The target was small ribosomal subunit protein bS6 from the Microgenomates group.

Target sequence: MNKYDLTMLVKSTEGVEDKMEKLVKALNGKAGRMVEMGKKQLAYPIKKLSEAHYLTWTLELESPSVVQLERKLTVDRDVIRHLLVRNK

Starting antibody Fv, numbered sequentially along each chain: VH: QVQLVQSGAEVKKPGSSVKVSCKASGYTFILYATHWVRQAPGQGLEWIGVINLYFGILAYNQKFKGRATITADKSTSTAYMELSSLRSEDTAVYYCARGYSPGASLDAFFDVWGQGTLVTVSS VL: QIQLTQSPSSLSASVGDRVTITCSASSSISYLYWYQQKPGKAPKAWIYKASTLASGVPSRFSGSGSGTDYTLTISSLQPEDFATYYCQQSSSYPPTFGGGTKVEIK

Backbone model:
């Protein structure tokens, strides 16, 4: 397993931590604690929003599971933006 | 291959403005934060501000509040820093620098620097 | 904001000497970074997260420390090590730099 840093931008934090924990577990991974960086005004509108919540995790995933996680986050309408970066 | 190339040196009068450009190449520009740092002659380093386009991050050192404007153009992979109401103490080399890690990381460790742009403010 | 105090502000040492530079933070920080800057050039990333050498940095350099007190050490000073070294934190915004330590060889 490798370590990853996930950054997510969401409109609402409701249910997000539980949903992410279940998703990562289903992919045979481990999710660290969700860290809320707070609700922030955006420097420019993103998907017509002027503010959003920044959330971060440290994840442990196998390489094939990363591809599946990326696909699920990309199509999730509750996820405005995400970036998954391998931690060295 | 990863590089930041800045616009050329400028000589400005007090009260005017300067806009320095910083063109990125060799990496996905919008994913990394671009920072601006200046260095007065014979002095240390001073952070001005940061932009990250992917996450919509824009922040300034309070010292430059109201005078500095940081923008970026994703289509040209170019960041800009404009400093208005110039004074003689604004004479410095202005650097752009890339944050080490992509994303919204709060780590401001600068692994790639532009060559610097000398801005001279004289009467 | 967090102030970083470097010591000494300058030093002169002979080739082969052991050199130690300190950086003290006004409050505890998670990560300290070091840059090397030669005259007329941009700073170069040198040491990240207190102790990890950047790519291409000679093994005679080392970094250590935690909390508020950090050091950069050159085990055997070489002529190419003439530079100013800056510490930097970003644990609390705005990012701040130490005042620099100028290393001269005599």
């Amino acid at each position: 397993m490798n370590k990853y840093d996930l950054t997510m931008l969401v409109k609402s934090t409701e249910g997000v931590e539980d949903k992410m924990e279940k998703l990562v577990k289903a992919l045979n991974g481990k999710a660290g604690r969700m860290v809320e960086m707070g609700k922030k005004q955006l420097a420019y509108p993103i998907k017509k929003l002027s503010e959003a919540h920044y959330l971060t995790w440290t994840l442990e995933l196998e390489s094939p599971s990363v591809v599946q996680l990326e696909r699920k986050l990309t199509v999730d309408r509750d996820v405005i933006r995400h970036l998954l970066v391998r931690n060295k | 291959q990863v590089q930041l190339v800045q616009s050329g040196a400028e000589v400005k009068k007090p009260g005017s403005s300067v806009k320095v450009s910083c063109k990125a190449s060799g990496y996905t520009f919008i994913l990394y934060a671009t920072h601006w740092v200046r260095q007065a002659p014979g002095q240390g380093l001073e952070w001005i501000g940061v932009i990250n386009l992917y996450f919509g991050i824009l922040a300034y050192n309070q010292k430059f509040k109201g005078r500095a404007t940081i923008t970026a153009d994703k289509s040209t992979s170019t960041a800009y820093m404009e400093l208005s109401s110039l004074r003689s103490e604004d004479t410095a080399v202005y650097y752009c620098a890339r944050g080490y890690s992509p994303g919204a990381s709060l780590d401001a460790f600068f692994d790639v620097w532009g060559q610097g742009t000398l801005v001279t403010v004289s009467s | 904001q967090i102030q970083l105090t470097q010591s000494p502000s300058s030093l002169s040492a002979s080739v082969g000497d052991r050199v130690t530079i300190t950086c003290s933070a006004s409050s505890s920080i998670s990560y300290l970074y070091w840059y090397q800057q030669k005259p007329g050039k941009a700073p170069k990333a040198w040491i990240y997260k207190a102790s990890t050498l950047a790519s291409g940095v000679p093994s005679r350099f080392s970094g250590s420390g935690s909390g508020t007190d950090y050091t950069l050490t050159i085990s055997s000073l070489q002529p190419e090590d003439f530079a100013t070294y800056y510490c930097q934190q970003s644990s609390s915004y705005p990012p701040t730099f130490g005042g620099g330590t100028k290393v001269e060889i005599k």

Every structure and outcome described here was computed rather than measured.

## Round 1: Heavy-chain Gly103→Thr and Ala104→Ser

The starting design served as the first baseline. In its CDR-H3, Gly103 grazed target Leu83, and Ala104 grazed target Thr7 and Tyr54. Swapping them for threonine and serine was predicted to roughly preserve affinity, so neither swap was kept. Thr103 lay against target Asp5, Thr7, Leu83 and Val85, with a backbone hydrogen bond to Thr7, while Ser104 only brushed Asp5. These extra contacts did not explain the flat result.

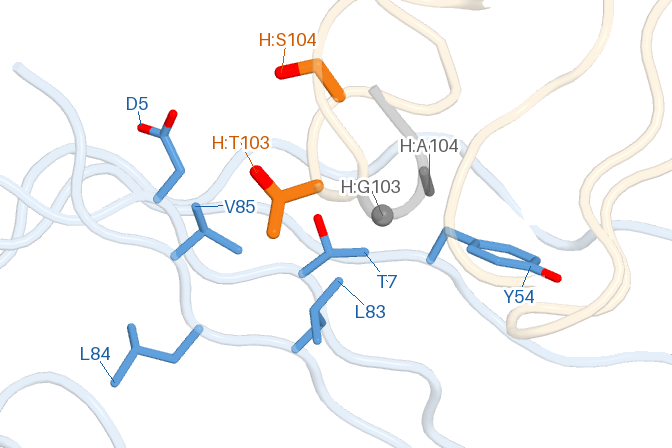
Heavy-chain Gly103→Thr and Ala104→Ser, with old side chains in gray, new ones in orange and target residues, including Asp5, Thr7, Leu83 and Val85, in blue. Only one of the repeated predictions is pictured each time, with dashes for its possible hydrogen bonds; the discussion ignores those that don't recur across predictions.

## Round 2: Heavy-chain Tyr54→Gly

In CDR-H2, Tyr54 rested on target Arg81, hydrogen-bonded to it through its own backbone, and also bonded to the backbone of target His82. Glycine hindered predicted binding and was discarded. No reliable model of the complex emerged, but removing the ring probably cost packing and loosened the loop.

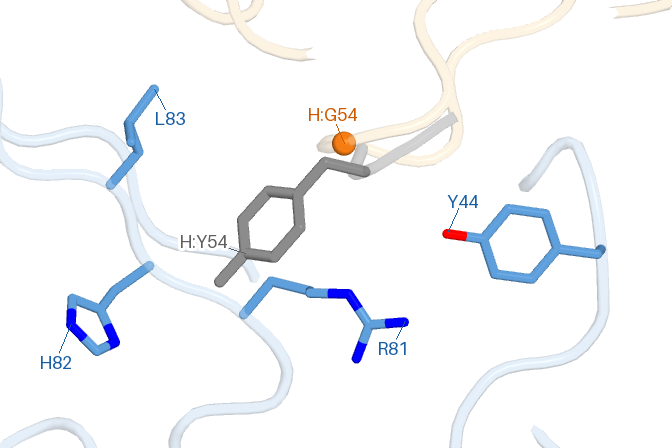
Heavy-chain Tyr54→Gly beside target Arg81 and His82.

## Round 3: Heavy-chain Tyr54→Arg

Arginine next replaced the same tyrosine beside target Arg81 and His82. The variant's computed affinity was lower than that of the baseline, which stayed in place. Its binding geometry was uncertain, though a flexible, positive side chain was plausibly a poor substitute for a ring lying against another arginine.

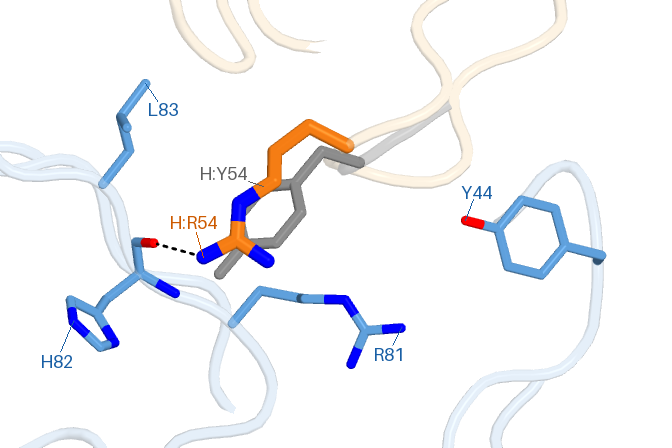
Heavy-chain Tyr54→Arg with target Tyr44, Arg81, His82 and Leu83.

## Round 4: Heavy-chain Gly56→Arg

Gly56 in CDR-H2 shared a backbone-to-backbone hydrogen bond with target Ala43. Arginine here was predicted to leave affinity about level and was not adopted. It kept that bond, reached target Tyr44 and Ile46, and bonded to the backbone of target Pro45. Those gains may have been offset because its charge sat near target Arg81 and heavy-chain Leu53 lost its hydrogen bond to target Tyr44.

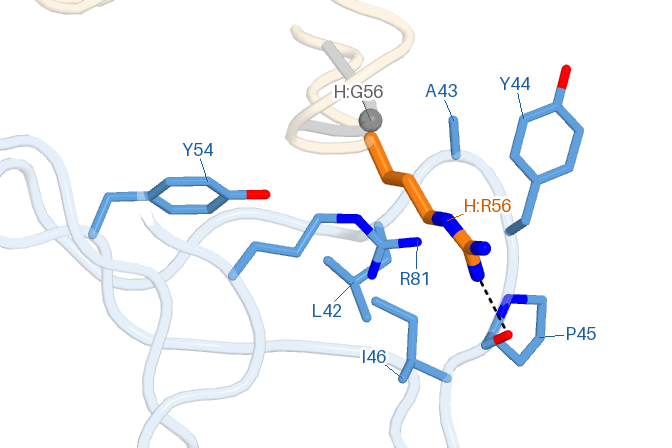
Heavy-chain Gly56→Arg among target Ala43, Tyr44, Pro45, Ile46 and Arg81.

## Round 5: Heavy-chain Pro102→Leu

Pro102 in CDR-H3 sat against Val85, on a target strand. The swap to leucine impaired modelled binding, so proline stayed. The variant could not be placed with confidence. Proline restricts backbone rotation, and it may have held a loop shape that leucine could not maintain.

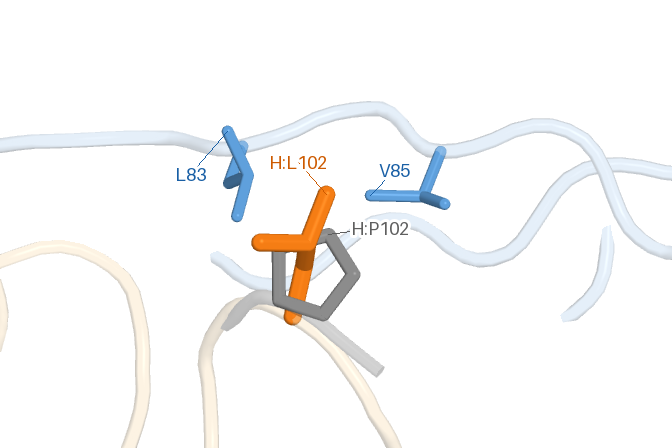
Heavy-chain Pro102→Leu near target Leu83 and Val85.

## Round 6: Heavy-chain Gly56→Ala

This swap added a methyl group to the glycine whose backbone bonded to target Ala43. Predicted affinity was far higher, and the variant became the baseline. Ala56 retained the bond and nestled against target loop residues Leu42, Tyr44 and Ile46. The methyl probably filled a small hydrophobic space without arginine's bulk or charge, and it may also have steadied the backbone.

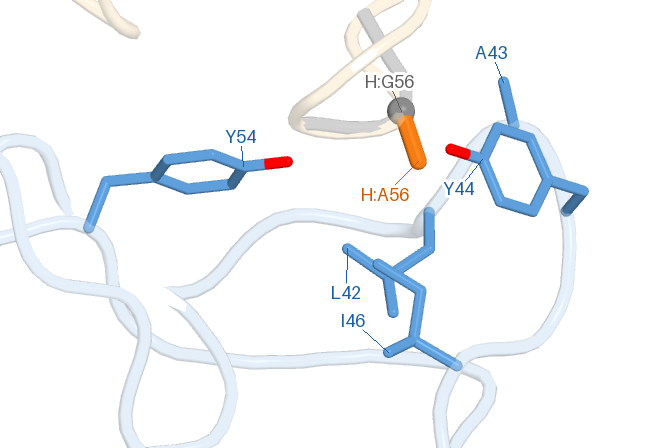
Heavy-chain Gly56→Ala with target Leu42, Ala43, Tyr44 and Ile46.

## Round 7: Heavy-chain Phe55→Val

Phe55 in CDR-H2 spread across target strand residues Thr7, Leu9, Tyr54, Arg81, His82 and Leu83, and its backbone bonded to target Tyr54. Valine was predicted to reduce affinity sharply and was set aside. It kept the hydrogen bond but packed only against target Leu9 and Tyr54. Although other heavy-chain residues picked up contacts, these apparently could not replace the broad coverage of the ring.

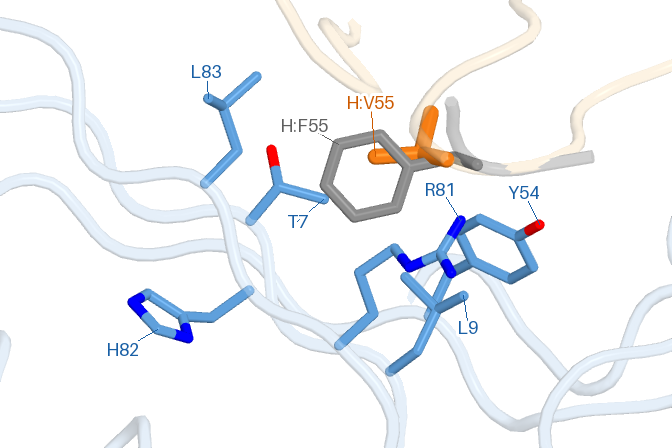
Heavy-chain Phe55→Val with target Thr7, Leu9, Tyr54 and Leu83.

## Round 8: Heavy-chain Tyr54→Asp and Ser105→Leu

Tyr54 engaged target Arg81 and His82, whereas Ser105 in CDR-H3 had no lasting contact. Together the swaps greatly hindered predicted binding, and both were dropped. There was no dependable structure to inspect. Loss of the tyrosine was a likely cause, even with aspartate's charge opposite to that of target Arg81, but the leucine's share could not be separated.

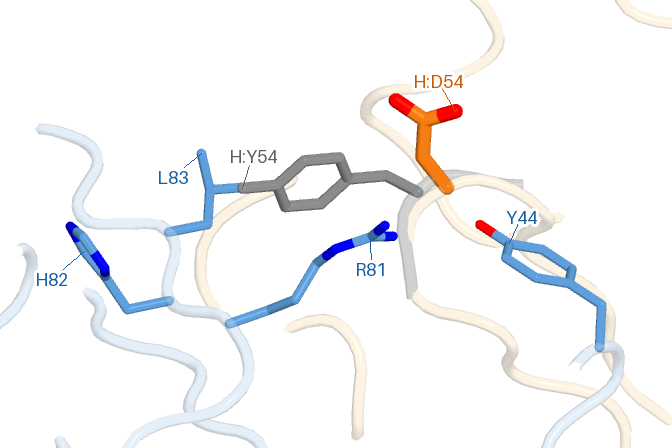
Heavy-chain Tyr54→Asp near target Arg81 and His82.

## Round 9: Heavy-chain Phe55→Tyr

Tyrosine added a hydroxyl to the ring that covered target Thr7, Leu9, Leu83 and their neighbours. The variant's expected affinity was far below the baseline's, so phenylalanine remained. Its placement on the target was unresolved. Burying a hydroxyl without a hydrogen-bond partner is costly, and this site may have offered neither a partner nor room.

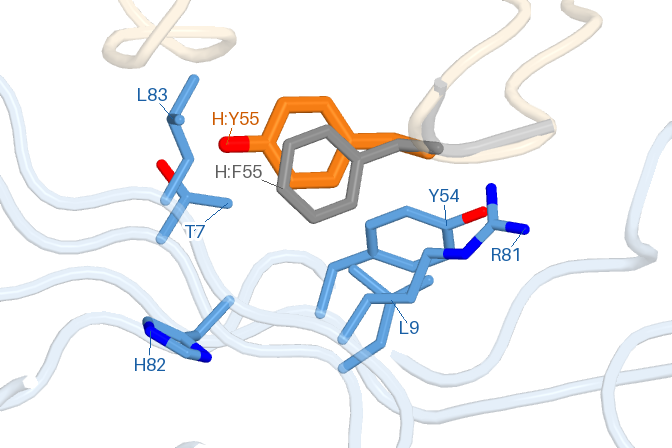
Heavy-chain Phe55→Tyr among target Thr7, Leu9, Tyr54 and Leu83.

## Round 10: Heavy-chain Leu53→Gly

Leu53 in CDR-H2 hydrogen-bonded to target Tyr44 through its backbone. Glycine was predicted to reduce affinity and was not kept. The bond survived, so the contacts did not account for the decline. Leucine may have helped to support the loop's shape.

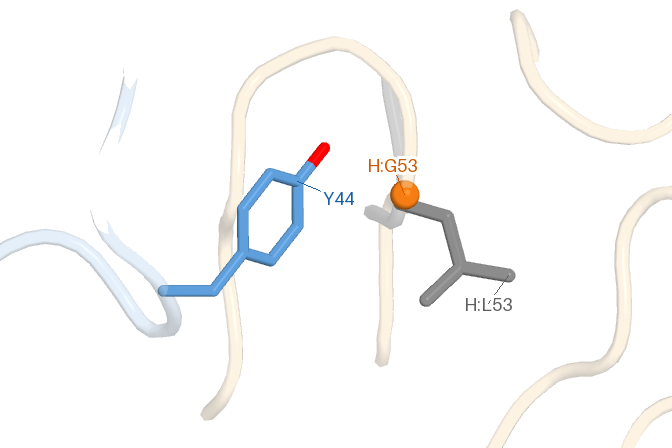
Heavy-chain Leu53→Gly beside target Tyr44.

## Round 11: Heavy-chain Tyr54→Arg and Gly103→Ile

In the baseline, Tyr54 met target Arg81 and His82, and Gly103 lightly touched target Thr7 and Leu83. The paired swaps severely impaired computed binding and were rejected. The model gave no trustworthy arrangement. Round 3 made arginine a suspect, while isoleucine's own effect remained unknown.

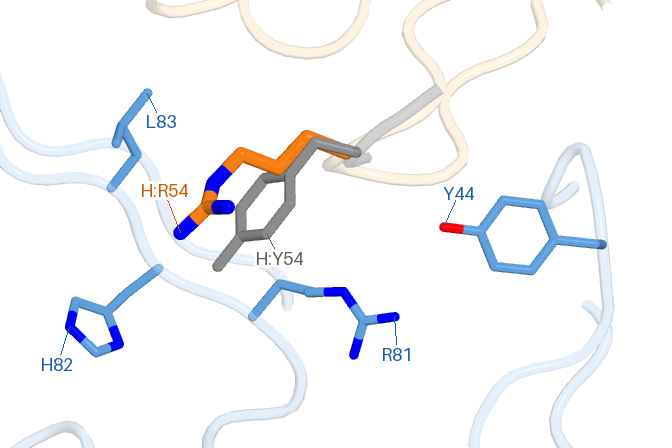
Heavy-chain Tyr54→Arg alongside target Arg81, His82 and Leu83.

## Round 12: Heavy-chain Tyr54→Arg

Arginine alone again replaced the tyrosine at target Arg81 and His82, this time with heavy-chain Ala56 present. Predicted affinity was much lower, and the baseline stood. Again no clear binding mode emerged. The swap thus produced a large drop without isoleucine, probably through loss of the ring's packing and hydrogen bonding.

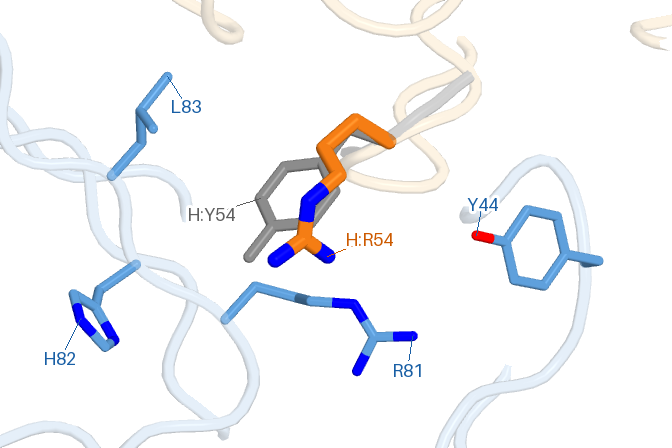
Heavy-chain Tyr54→Arg with target Tyr44, Arg81 and His82.

## Round 13: Heavy-chain Gly103→Thr and Leu106→Phe

Within CDR-H3, Gly103 skimmed target Thr7 and Leu83, and Leu106 leaned on target Met37. The two swaps were predicted to enhance affinity, and both joined Ala56 in the baseline.

Thr103 contacted target Asp5, Thr7, Leu83 and Val85 and made a backbone hydrogen bond to Thr7. Phe106 kept target Met37 and extended to target Lys40 and Tyr54. Fuller coverage of the strands seemingly outweighed the packing that heavy-chain Phe55, Ala56 and Ala104 lost with target Arg81, Ile46 and Tyr54, respectively. Neither swap was tested alone, so the credit belonged to the pair.

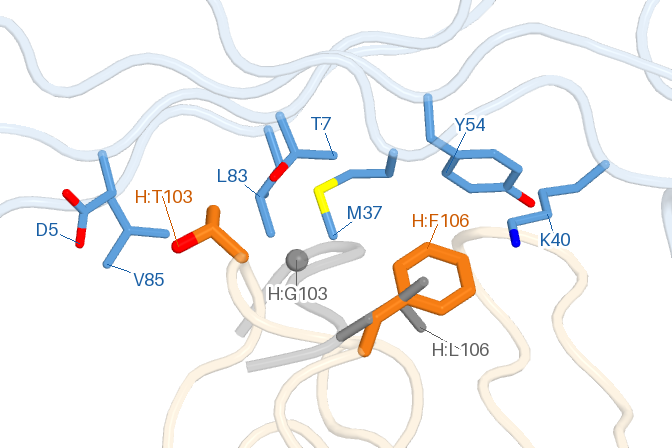
Heavy-chain Gly103→Thr and Leu106→Phe with target Asp5, Thr7, Met37, Lys40, Tyr54, Leu83 and Val85.

## Round 14: Heavy-chain Ser105→Pro

Ser105 had no consistent partner on the target. Proline helped predicted binding and was carried into the baseline. It only brushed target Thr7, against which heavy-chain Thr103 no longer packed, so the contacts offered little explanation. Proline may instead have stiffened CDR-H3 in a shape suited to the target.

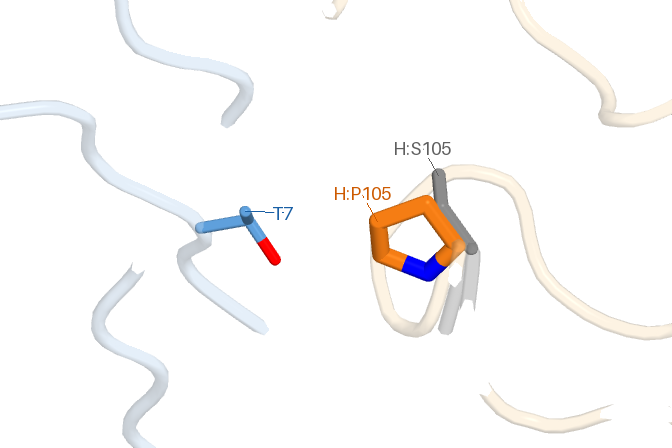
Heavy-chain Ser105→Pro near target Thr7.

## Round 15: Heavy-chain Tyr54→Val and Leu58→His

Tyr54 now both packed against and hydrogen-bonded to target Arg81 and His82, while Leu58, also in CDR-H2, just reached target Ala43. The double variant's modelled affinity was far lower, and neither swap was retained. Its contacts could not be assigned reliably. The result fitted the earlier losses of this tyrosine, although histidine may have contributed.

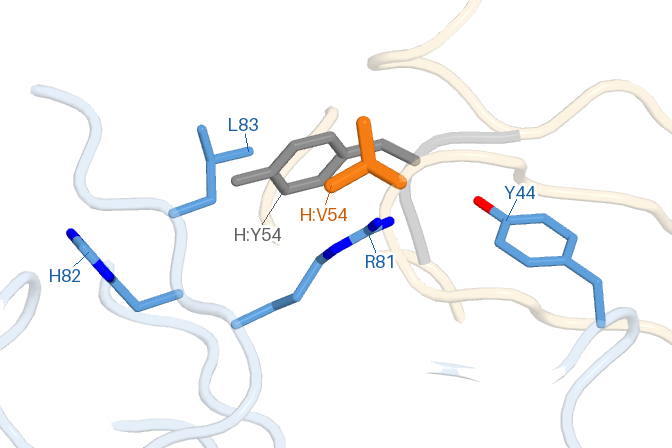
Heavy-chain Tyr54→Val beside target Arg81 and His82.

## Round 16: Light-chain Tyr31→Gly

Tyr31 in CDR-L1 made no persistent contact with the target. Glycine was predicted to leave affinity essentially intact, and the baseline was unchanged. The new residue had no stable contact either, suggesting that this position lay outside the working interface.

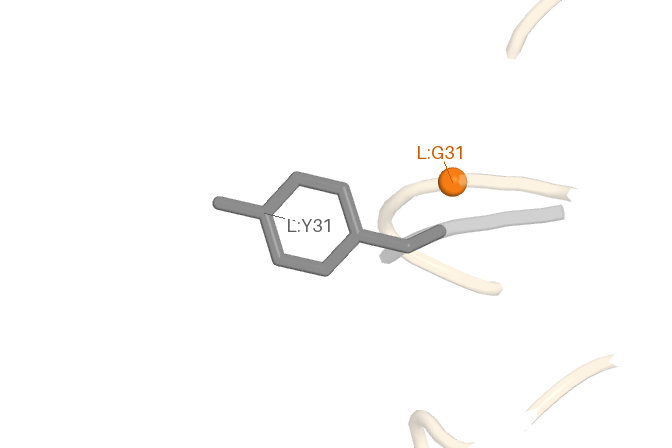
Light-chain Tyr31→Gly, with no target residue close enough to show.

## Round 17: Heavy-chain Ala56→Trp

Ala56 fitted against target Leu42 and Tyr44 and bonded to the backbone of target Ala43. Tryptophan strongly hindered computed binding, so alanine stayed. The large ring reached target Leu9, Tyr44, Ile46 and Arg81 and hydrogen-bonded to Tyr44, while the backbone bond persisted.

However, contact with target Leu42 disappeared. On the heavy chain, Leu53 also lost its bond to target Tyr44, and Tyr54 and Phe55 lost their packing on target His82 and Leu9, respectively. Tryptophan probably won its contacts by displacing its neighbours.

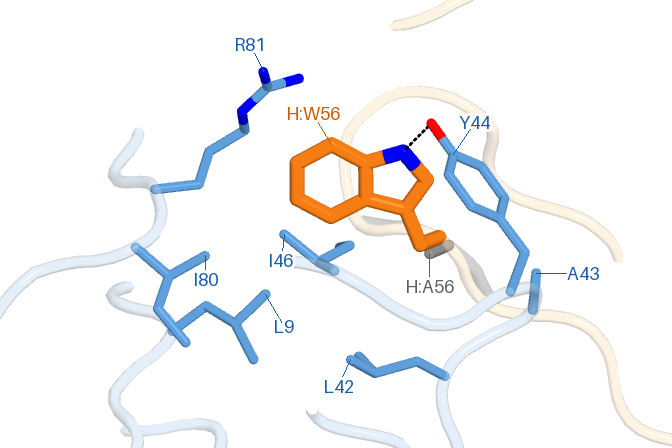
Heavy-chain Ala56→Trp among target Leu9, Leu42, Tyr44, Ile46 and Arg81.

## Round 18: Heavy-chain Leu31→Tyr

Leu31 in CDR-H1 rested on target Leu83. With tyrosine, predicted affinity was about the same as the baseline's, and leucine was retained. Tyr31 met the same target residue, and heavy-chain Thr103 regained packing against target Thr7. Either side chain appeared able to supply the contact with Leu83.

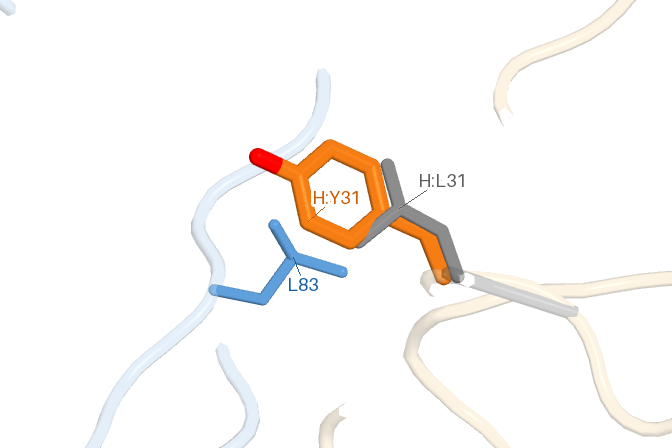
Heavy-chain Leu31→Tyr beside target Leu83.

## What the predictions favored

The best design was the baseline set in round 14, carrying heavy-chain Gly56→Ala, Gly103→Thr, Ser105→Pro and Leu106→Phe. Its predicted binding was far better than that of the starting design, and its interface was modelled with confidence.

Final sequence: VH: QVQLVQSGAEVKKPGSSVKVSCKASGYTFILYATHWVRQAPGQGLEWIGVINLYFAILAYNQKFKGRATITADKSTSTAYMELSSLRSEDTAVYYCARGYSPTAPFDAFFDVWGQGTLVTVSS VL: QIQLTQSPSSLSASVGDRVTITCSASSSISYLYWYQQKPGKAPKAWIYKASTLASGVPSRFSGSGSGTDYTLTISSLQPEDFATYYCQQSSSYPPTFGGGTKVEIK

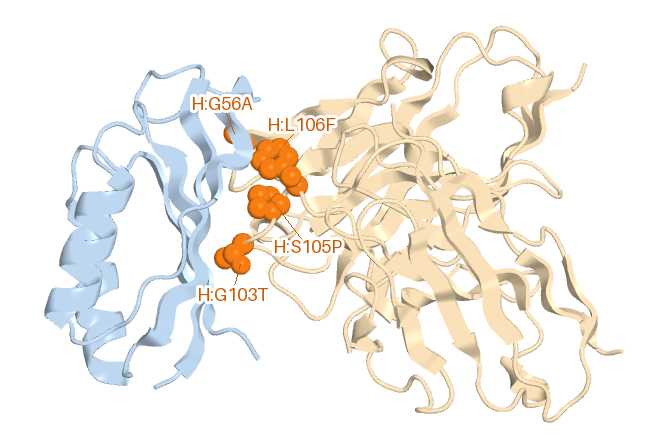
The whole final complex, with the target in pale blue, the binder in pale orange and side chains that differ from the start as orange spheres.

The heavy chain carried the interface, mainly through CDR-H2 and CDR-H3. In CDR-H2, the predictions favored tyrosine at 54 against target Arg81 and His82, phenylalanine at 55 across the target strands, and a small alanine at 56 against target Leu42 and Tyr44. Leucine was preferred to glycine at 53, even though its contact came from the backbone.

In CDR-H3, they favored prolines at 102 and 105, probably for loop shape. They also favored a compact threonine at 103, over target Asp5, Leu83 and Val85, paired with an aromatic phenylalanine at 106, against target Met37, Lys40 and Tyr54.

On the heavy chain, the predictions argued against replacing Tyr54, shrinking Phe55 or giving it a hydroxyl, and trading Leu53 or Pro102 for a residue with a freer backbone. They also discouraged bulk at position 56, where larger side chains touched more of the target but cost neighbouring residues their contacts.